Fitting an antibody to a small helix-hairpin-helix domain

How can antibody loops grip a surface where charged side chains, amides and exposed backbone lie among just a few hydrophobic groups? Polar atoms that give up water need new partners, and nonpolar patches need close cover. The target posing this problem is a helix-hairpin-helix DNA-binding motif class 1 domain-containing protein from candidate division NC10.

Target sequence: MRAEAPTPIKVDLNQAGVEELGRLPGITPSLAERIARNRPYRKLDDLVTRKVLGKKQFARIRELVLVNRGSQ

Starting antibody Fv: VH: QVQLQQSGADLVRPGASVKLSCTASGFKITYDNMHWVKQRPEQGLEWIGRIYPFNGNTKYAPKFQDKATLTADTSSNTAYLQLSSLTSEDTAVYYCGRNFSSGSWGQGTTLTVSS VL: DIVMTQSQKLMSTSVGDRVSITCKASQIINVYVAWYQQKPGQSPKPLIYLLAKRATGVPDRFTGSGSGTDFTLTINNVQSDDLADYFCLQNDLNTNTFGAGTKLELK

Structure prediction before any mutation:
Amino acid sequence: MRAEAPTPIKVDLNQAGVEELGRLPGITPSLAERIARNRPYRKLDDLVTRKVLGKKQFARIRELVLVNRGSQ
Amino acid sequence: QVQLQQSGADLVRPGASVKLSCTASGFKITYDNMHWVKQRPEQGLEWIGRIYPFNGNTKYAPKFQDKATLTADTSSNTAYLQLSSLTSEDTAVYYCGRNFSSGSWGQGTTLTVSS
Amino acid sequence: DIVMTQSQKLMSTSVGDRVSITCKASQIINVYVAWYQQKPGQSPKPLIYLLAKRATGVPDRFTGSGSGTDFTLTINNVQSDDLADYFCLQNDLNTNTFGAGTKLELK
């Protein structure tokens, strides 16, 4: 009787490795590298406003990612 | 297949500097935060800092700010930890690690500073 | 800096037991909690990251949980191979702090 208690565990756009980024829905290895090349991010919308991802690509992952304020 | 190979054990004198290396195989370090950790005998783990090799950005724990310098060479797929002004407190095993999420850790480098 | 306190330095258990190793943060740290296993003479091995996510190759009998300042690594059905030191870590991008460790030994 072990419950599946899926807490949404988000991927940190500034800290996650490329393999972890690549496990996000619709994120290919080359897209994961593009995300990494454009670090750091200050907010999630940077992915779209800086043209790293398209709007549809972003929509698929926006609830699965976070931005730690992180060092710049 | 994925490995982090660290440089061999080193014995150094107080006051000297040392540069420890960590070479990756099976992945490129360019887009991964590379971390360094210190472990003295019978003590816990201390985070030294990390480097993002793509752009060279570093962050250090406060106690290591004036002790450690992290660099990386993406062409050789190698991260480096330089320790300066060595004292007996620097005697420890030093580990490099690929990001904390799913990363590999090296086998450790034992540094002995003779007193 | 955030202090991670593992109040249990040593825990004795038996094969098949369920063990809970605790870690308390000096301030609220959300999901930036990880757990590491270290066997004698070996490098630390990642077990859990982002509070509850198992690292690659870690069996599902290892689970992480908690919130706020109170975090737990639970080992179900302890095996003899689980004899090791266990460290918690808070790991946000700006700071990283390990707990002092909990040694798990078999009775």

All structures and binding outcomes here are computed, not measured. Numbering is sequential along each chain. Antibody residues are marked heavy or light, and unmarked residues belong to the target. Each variant is built on the best design so far, called the parent sequence.

Variant 1. What happens with heavy Y31A, heavy R98P and light L93I? Heavy Y31, in CDR-H1, lies against V18, E33, A36 and R37 and hydrogen-bonds to R37 and, through backbone, R39. Heavy R98 in CDR-H3 forms a salt bridge with E19, and light L93 in CDR-L3 touches Q15. Result: the variant is predicted to bind far worse and cannot be placed reliably. Losing the ring, losing the charge or constraining the loop with proline could each be responsible.

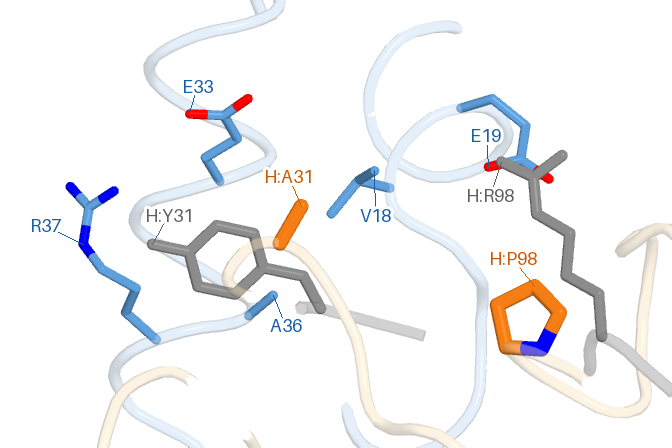
Heavy Y31A and R98P near V18, E19, E33, A36 and R37, with old side chains gray, new ones orange and target residues blue. These views use one predicted model apiece and draw its polar contacts as dashes; some don't hold up in repeat predictions, and the text doesn't count them.

Variant 2. What does light N30D do at a CDR-L1 position with no lasting target contact? Result: it is predicted to bind far better and becomes the parent sequence. The aspartate makes no lasting contact in this model either, so the contacts leave the gain unexplained.

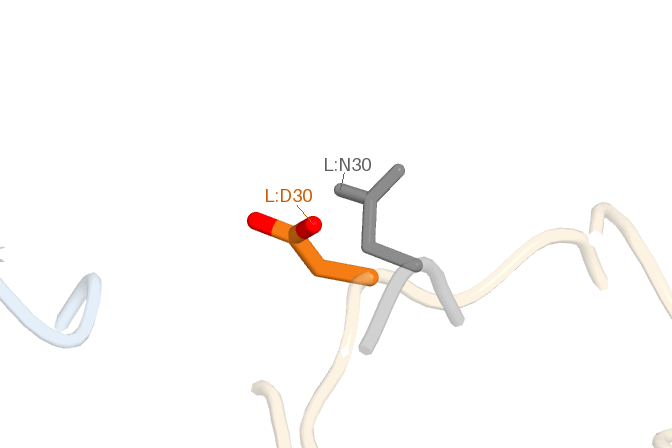
Light N30D, with no target residue close enough to draw.

Variant 3. How does heavy Y31R fare, putting arginine where the ring meets V18, E33, A36 and R37? Result: the prediction is far worse binding, with no dependable pose. A flexible cation probably covers this patch poorly and may be repelled by R37.

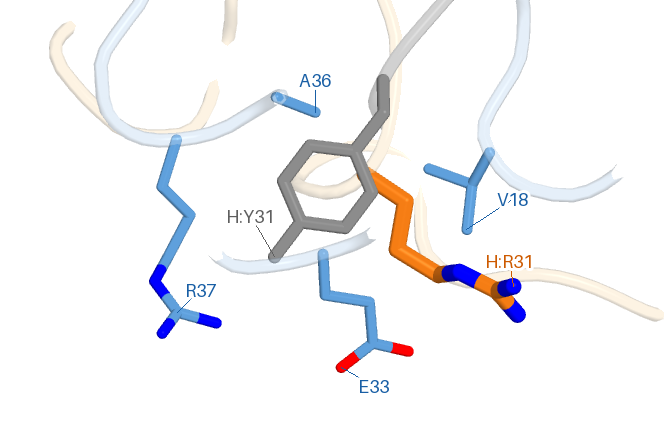
Heavy Y31R beside V18, E33, A36 and R37.

Variant 4. What follows from heavy N33Y, light L93I and light T95S? Heavy N33 in CDR-H1 grazes N14 and Q15, light L93 now only brushes S71, and light T95 has no stable contact. Result: predicted binding is better, and all three mutations are kept. Light I93 settles against N14, Q15 and P40, heavy Y33 skims N14, R39 and P40, and light S95 stays clear. Heavy N99 gains a hydrogen bond to the Q15 backbone, and light D92 gains one to N68. A closer fit around Q15 may help, though no mutation can take sole credit.

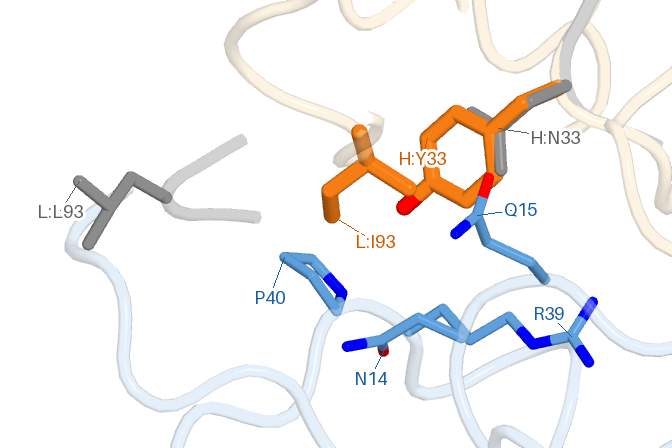
Light L93I and heavy N33Y near N14, Q15, R39 and P40.

Variant 5. How do heavy Y33H, light D92Y and light I93L compare? The old residues respectively skim N14, R39 and P40, hydrogen-bond to N68, and cover N14, Q15 and P40. Result: this combination is predicted to bind far worse. Heavy H33 makes only faint contact, light Y92 merely grazes N68, and light L93 turns to N68 and G70. Heavy N99 and light Y32 lose hydrogen bonds to target backbone, which new contacts nearby apparently fail to offset.

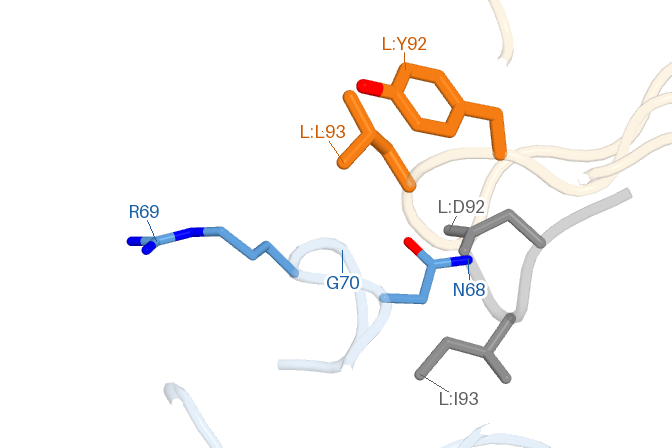
Light I93L and D92Y near N68, R69 and G70.

Variant 6. What comes of heavy Y52L, heavy R98H and light D92E? Heavy Y52, in CDR-H2, hydrogen-bonds to the A36 backbone and rests on R39. Heavy R98 only brushes E19 here, while light D92 bonds to N68. Result: far worse binding is predicted. Both new heavy residues lose touch with the target, the longer light E92 bonds to the S71 backbone instead, and heavy N99 loses its Q15 bond. Any of these changes may contribute.

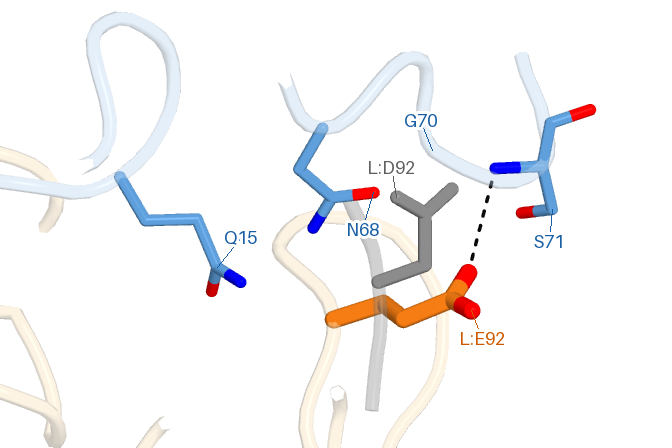
Light D92E near Q15, N68, G70 and S71.

Variant 7. What about heavy Y33F, light L51H and light I93M? Heavy Y33 skims N14, R39 and P40, light L51 in CDR-L2 has no lasting contact, and light I93 covers N14, Q15 and P40. Result: the variant is predicted to bind far worse. Heavy F33 and light M93 reach only N14, light H51 stays clear, and light Y32 and D92 lose hydrogen bonds to N68. Flexible methionine may fill this spot less well than branched isoleucine, but its effect is not isolated.

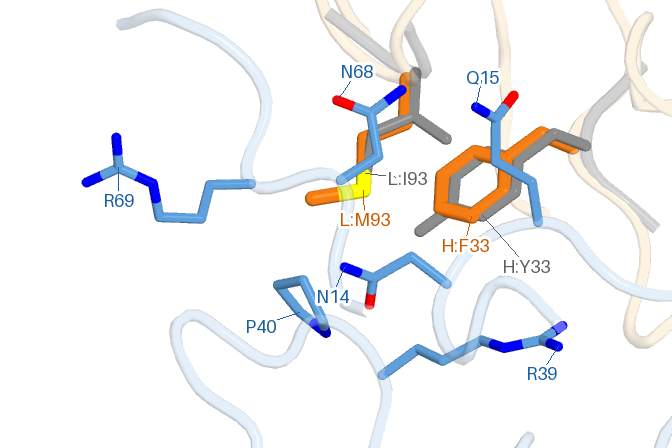
Light I93M and heavy Y33F near N14, Q15, P40 and N68.

Variant 8. Where do heavy Y33M, light D30M and light D92T lead? Heavy Y33 lies loosely by N14, R39 and P40, light D30 forms a salt bridge with R69 in the current model, and light D92 bonds to N68. Result: predicted binding is worse. Heavy M33 meets Q15, light M30 loses R69, and light T92 moves to G70. Heavy Y31 slips off V18, and heavy Y52 trades A36 for N14. The lost aspartate contacts are one plausible cost.

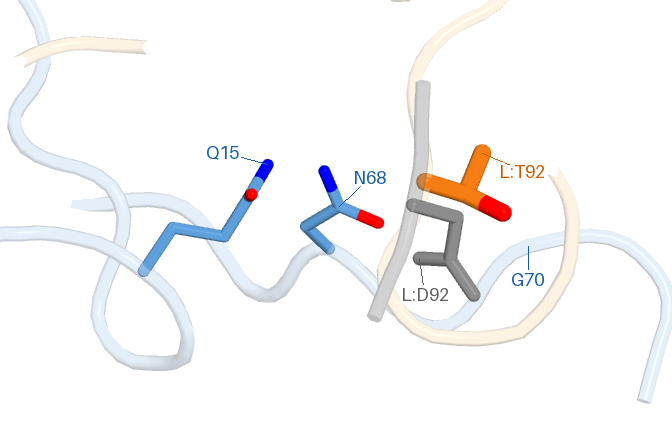
Light D92T near Q15, N68 and G70.

Variant 9. What does heavy N99D do to a CDR-H3 residue that hydrogen-bonds to the Q15 backbone? Result: it is predicted to bind far worse. The aspartate only grazes Q15 and G17. Asparagine can donate a hydrogen bond to a backbone carbonyl and aspartate normally cannot, which likely explains the drop.

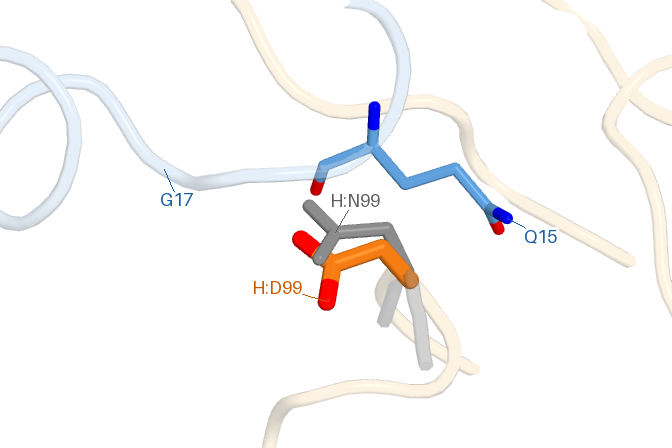
Heavy N99D beside Q15 and G17.

Variant 10. How does light K53S fare, replacing a CDR-L2 lysine that touches I9 and pairs with E20? Result: predicted binding is about the same, and the parent sequence stands. Serine just brushes I9 and loses the salt bridge. That pair may be worth little because water competes for both charges.

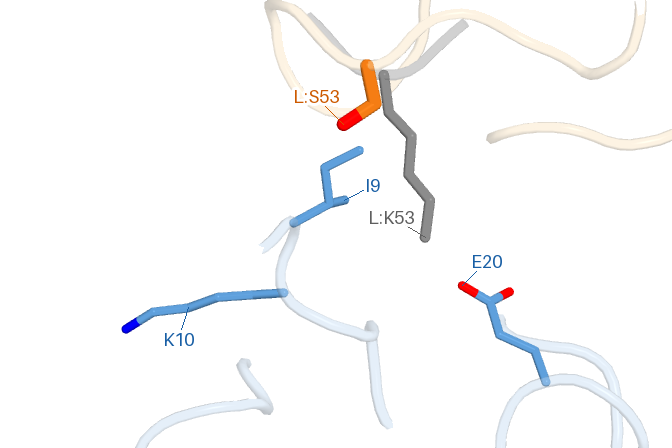
Light K53S near I9, K10 and E20.

Variant 11. What happens when heavy Y52T puts a small hydroxyl side chain where tyrosine meets R39 and the A36 backbone? Result: the prediction is far worse binding. Threonine makes no stable contact, and heavy Y31, heavy N99 and light Y32 also lose contacts, although light Y49 gains a bond to E20. A hydroxyl seems of little use without the ring's reach.

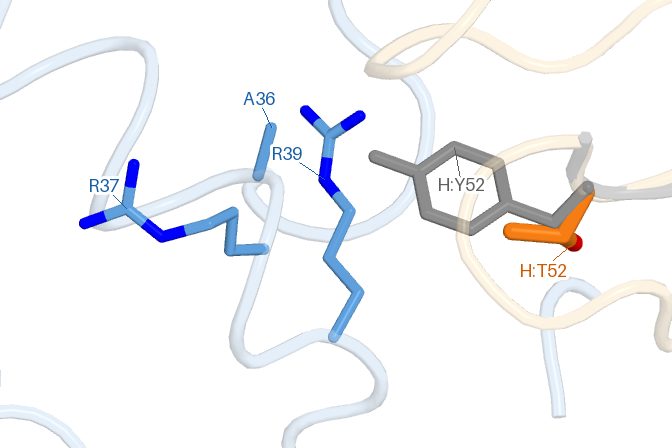
Heavy Y52T near A36, R37 and R39.

Variant 12. What do heavy Y33H, light D30N and light S95T do together? Heavy Y33 skims N14, R39 and P40, light D30 pairs with R69, and light S95 has no lasting contact. Result: they are predicted to bind far worse. The antibody shifts, light D92 loses its N68 bond, and the new residues only graze N14, R69 and S71 respectively. This fits variant 2 in favoring aspartate at light 30, perhaps for its attraction to R69, though the other mutations may share the blame.

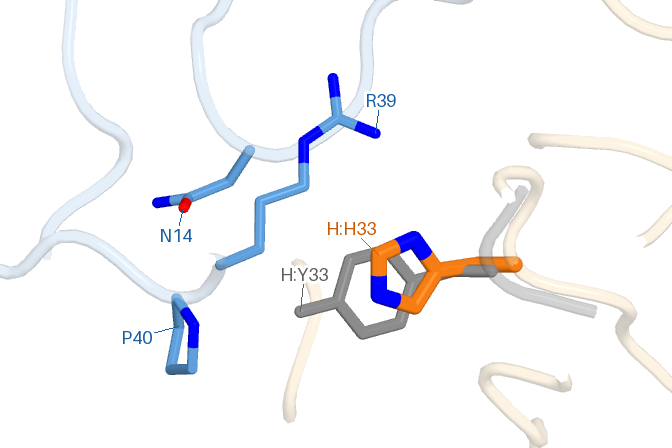
Heavy Y33H near N14, R39 and P40.

Variant 13. How about heavy T30K, heavy S101V and light K53S? Heavy T30 in CDR-H1 has no stable contact, heavy S101 in CDR-H3 bonds to the Q15 backbone, and light K53 meets I9 and E20. Result: the variant is predicted to bind better and becomes the parent sequence. Heavy V101 rests against Q15, light S53 brushes I9, and light Y32 gains a hydrogen bond to D12 while losing one to V67. Heavy K30 sits near the like-charged R37, which hardly explains a gain. Light K53S alone was neutral, so the benefit probably involves the heavy mutations, perhaps through valine covering Q15.

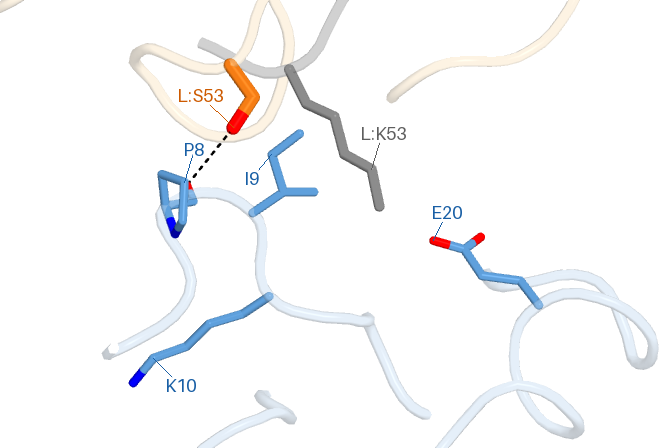
Light K53S near P8, I9, K10 and E20.

Variant 14. What follows from heavy Y33F, light S53D and light N91L? Heavy Y33 now rests on N14, light S53 brushes I9, and light N91 in CDR-L3 hydrogen-bonds to Q15. Result: predicted binding is far worse, and no reliable pose emerges. Leucine cannot supply the bond to Q15, and aspartate might repel E20, but these remain guesses.

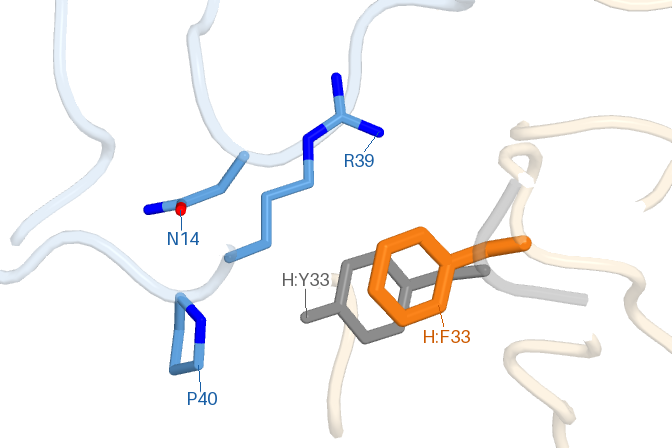
Heavy Y33F near N14, R39 and P40.

Variant 15. What does heavy Y52G do, removing the side chain that meets A36 and R39? Result: it is predicted to bind far worse. Glycine makes no lasting contact, and heavy Y31 swaps its hydrogen bond from R37 to E33. As with leucine and threonine, the missing ring and its distant hydroxyl are the likely cost.

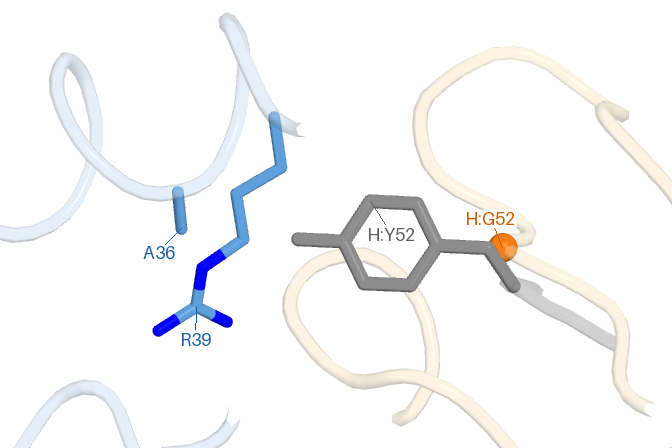
Heavy Y52G near A36 and R39.

Variant 16. How do heavy Y33F, heavy F54V and light Y32W fare? Heavy Y33 touches N14, and heavy F54 in CDR-H2 lies on R37. Light Y32 in CDR-L1 covers D12, L66, V67 and N68, hydrogen-bonding to D12 and the N68 backbone. Result: far worse binding is predicted, with a shifted pose. Heavy F33 still meets N14, but heavy V54 loses R37. Light W32 keeps the packing without the hydrogen bonds, and heavy N99 and light D92 lose theirs too. Bulk alone may not replace these polar links, although the mutations cannot be separated.

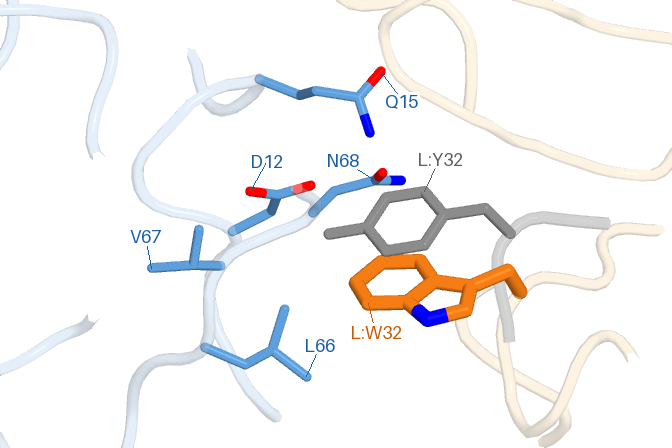
Light Y32W near D12, Q15, L66, V67 and N68.

The best design overall is variant 13, carrying heavy T30K, N33Y and S101V with light N30D, K53S, L93I and T95S. It is predicted to bind far better than the start, with a confidently modelled interface.

Final sequence: VH: QVQLQQSGADLVRPGASVKLSCTASGFKIKYDYMHWVKQRPEQGLEWIGRIYPFNGNTKYAPKFQDKATLTADTSSNTAYLQLSSLTSEDTAVYYCGRNFVSGSWGQGTTLTVSS VL: DIVMTQSQKLMSTSVGDRVSITCKASQIIDVYVAWYQQKPGQSPKPLIYLLASRATGVPDRFTGSGSGTDFTLTINNVQSDDLADYFCLQNDINSNTFGAGTKLELK

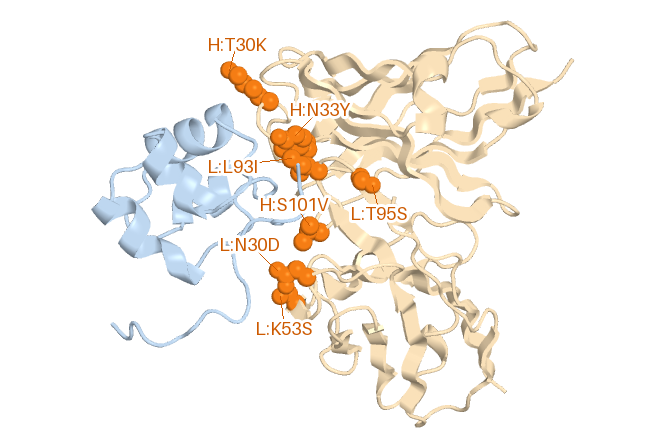
The final complex, with the target pale blue, the antibody pale orange and mutated side chains as orange spheres.

So what does this target want? The predictions favor tyrosine at heavy 31 across V18, E33, A36 and R37, tyrosine at heavy 52 reaching A36 and R39, asparagine at heavy 99 for the Q15 backbone, and aspartate at light 30. Single mutations support each choice.

Less certainly, since the evidence comes from combined mutations, they favor surrounding N14 and Q15 with heavy Y33, heavy V101, light N91 and light I93, and holding N68 with light Y32 and D92. Heavy F54 on R37 and heavy R98 opposite E19 also remain in the best design, while the salt bridge from light 53 appears dispensable. The predictions argue against arginine at heavy 31, smaller nonaromatic residues at heavy 52, and an acid at heavy 99 where the target backbone seems to need a donor.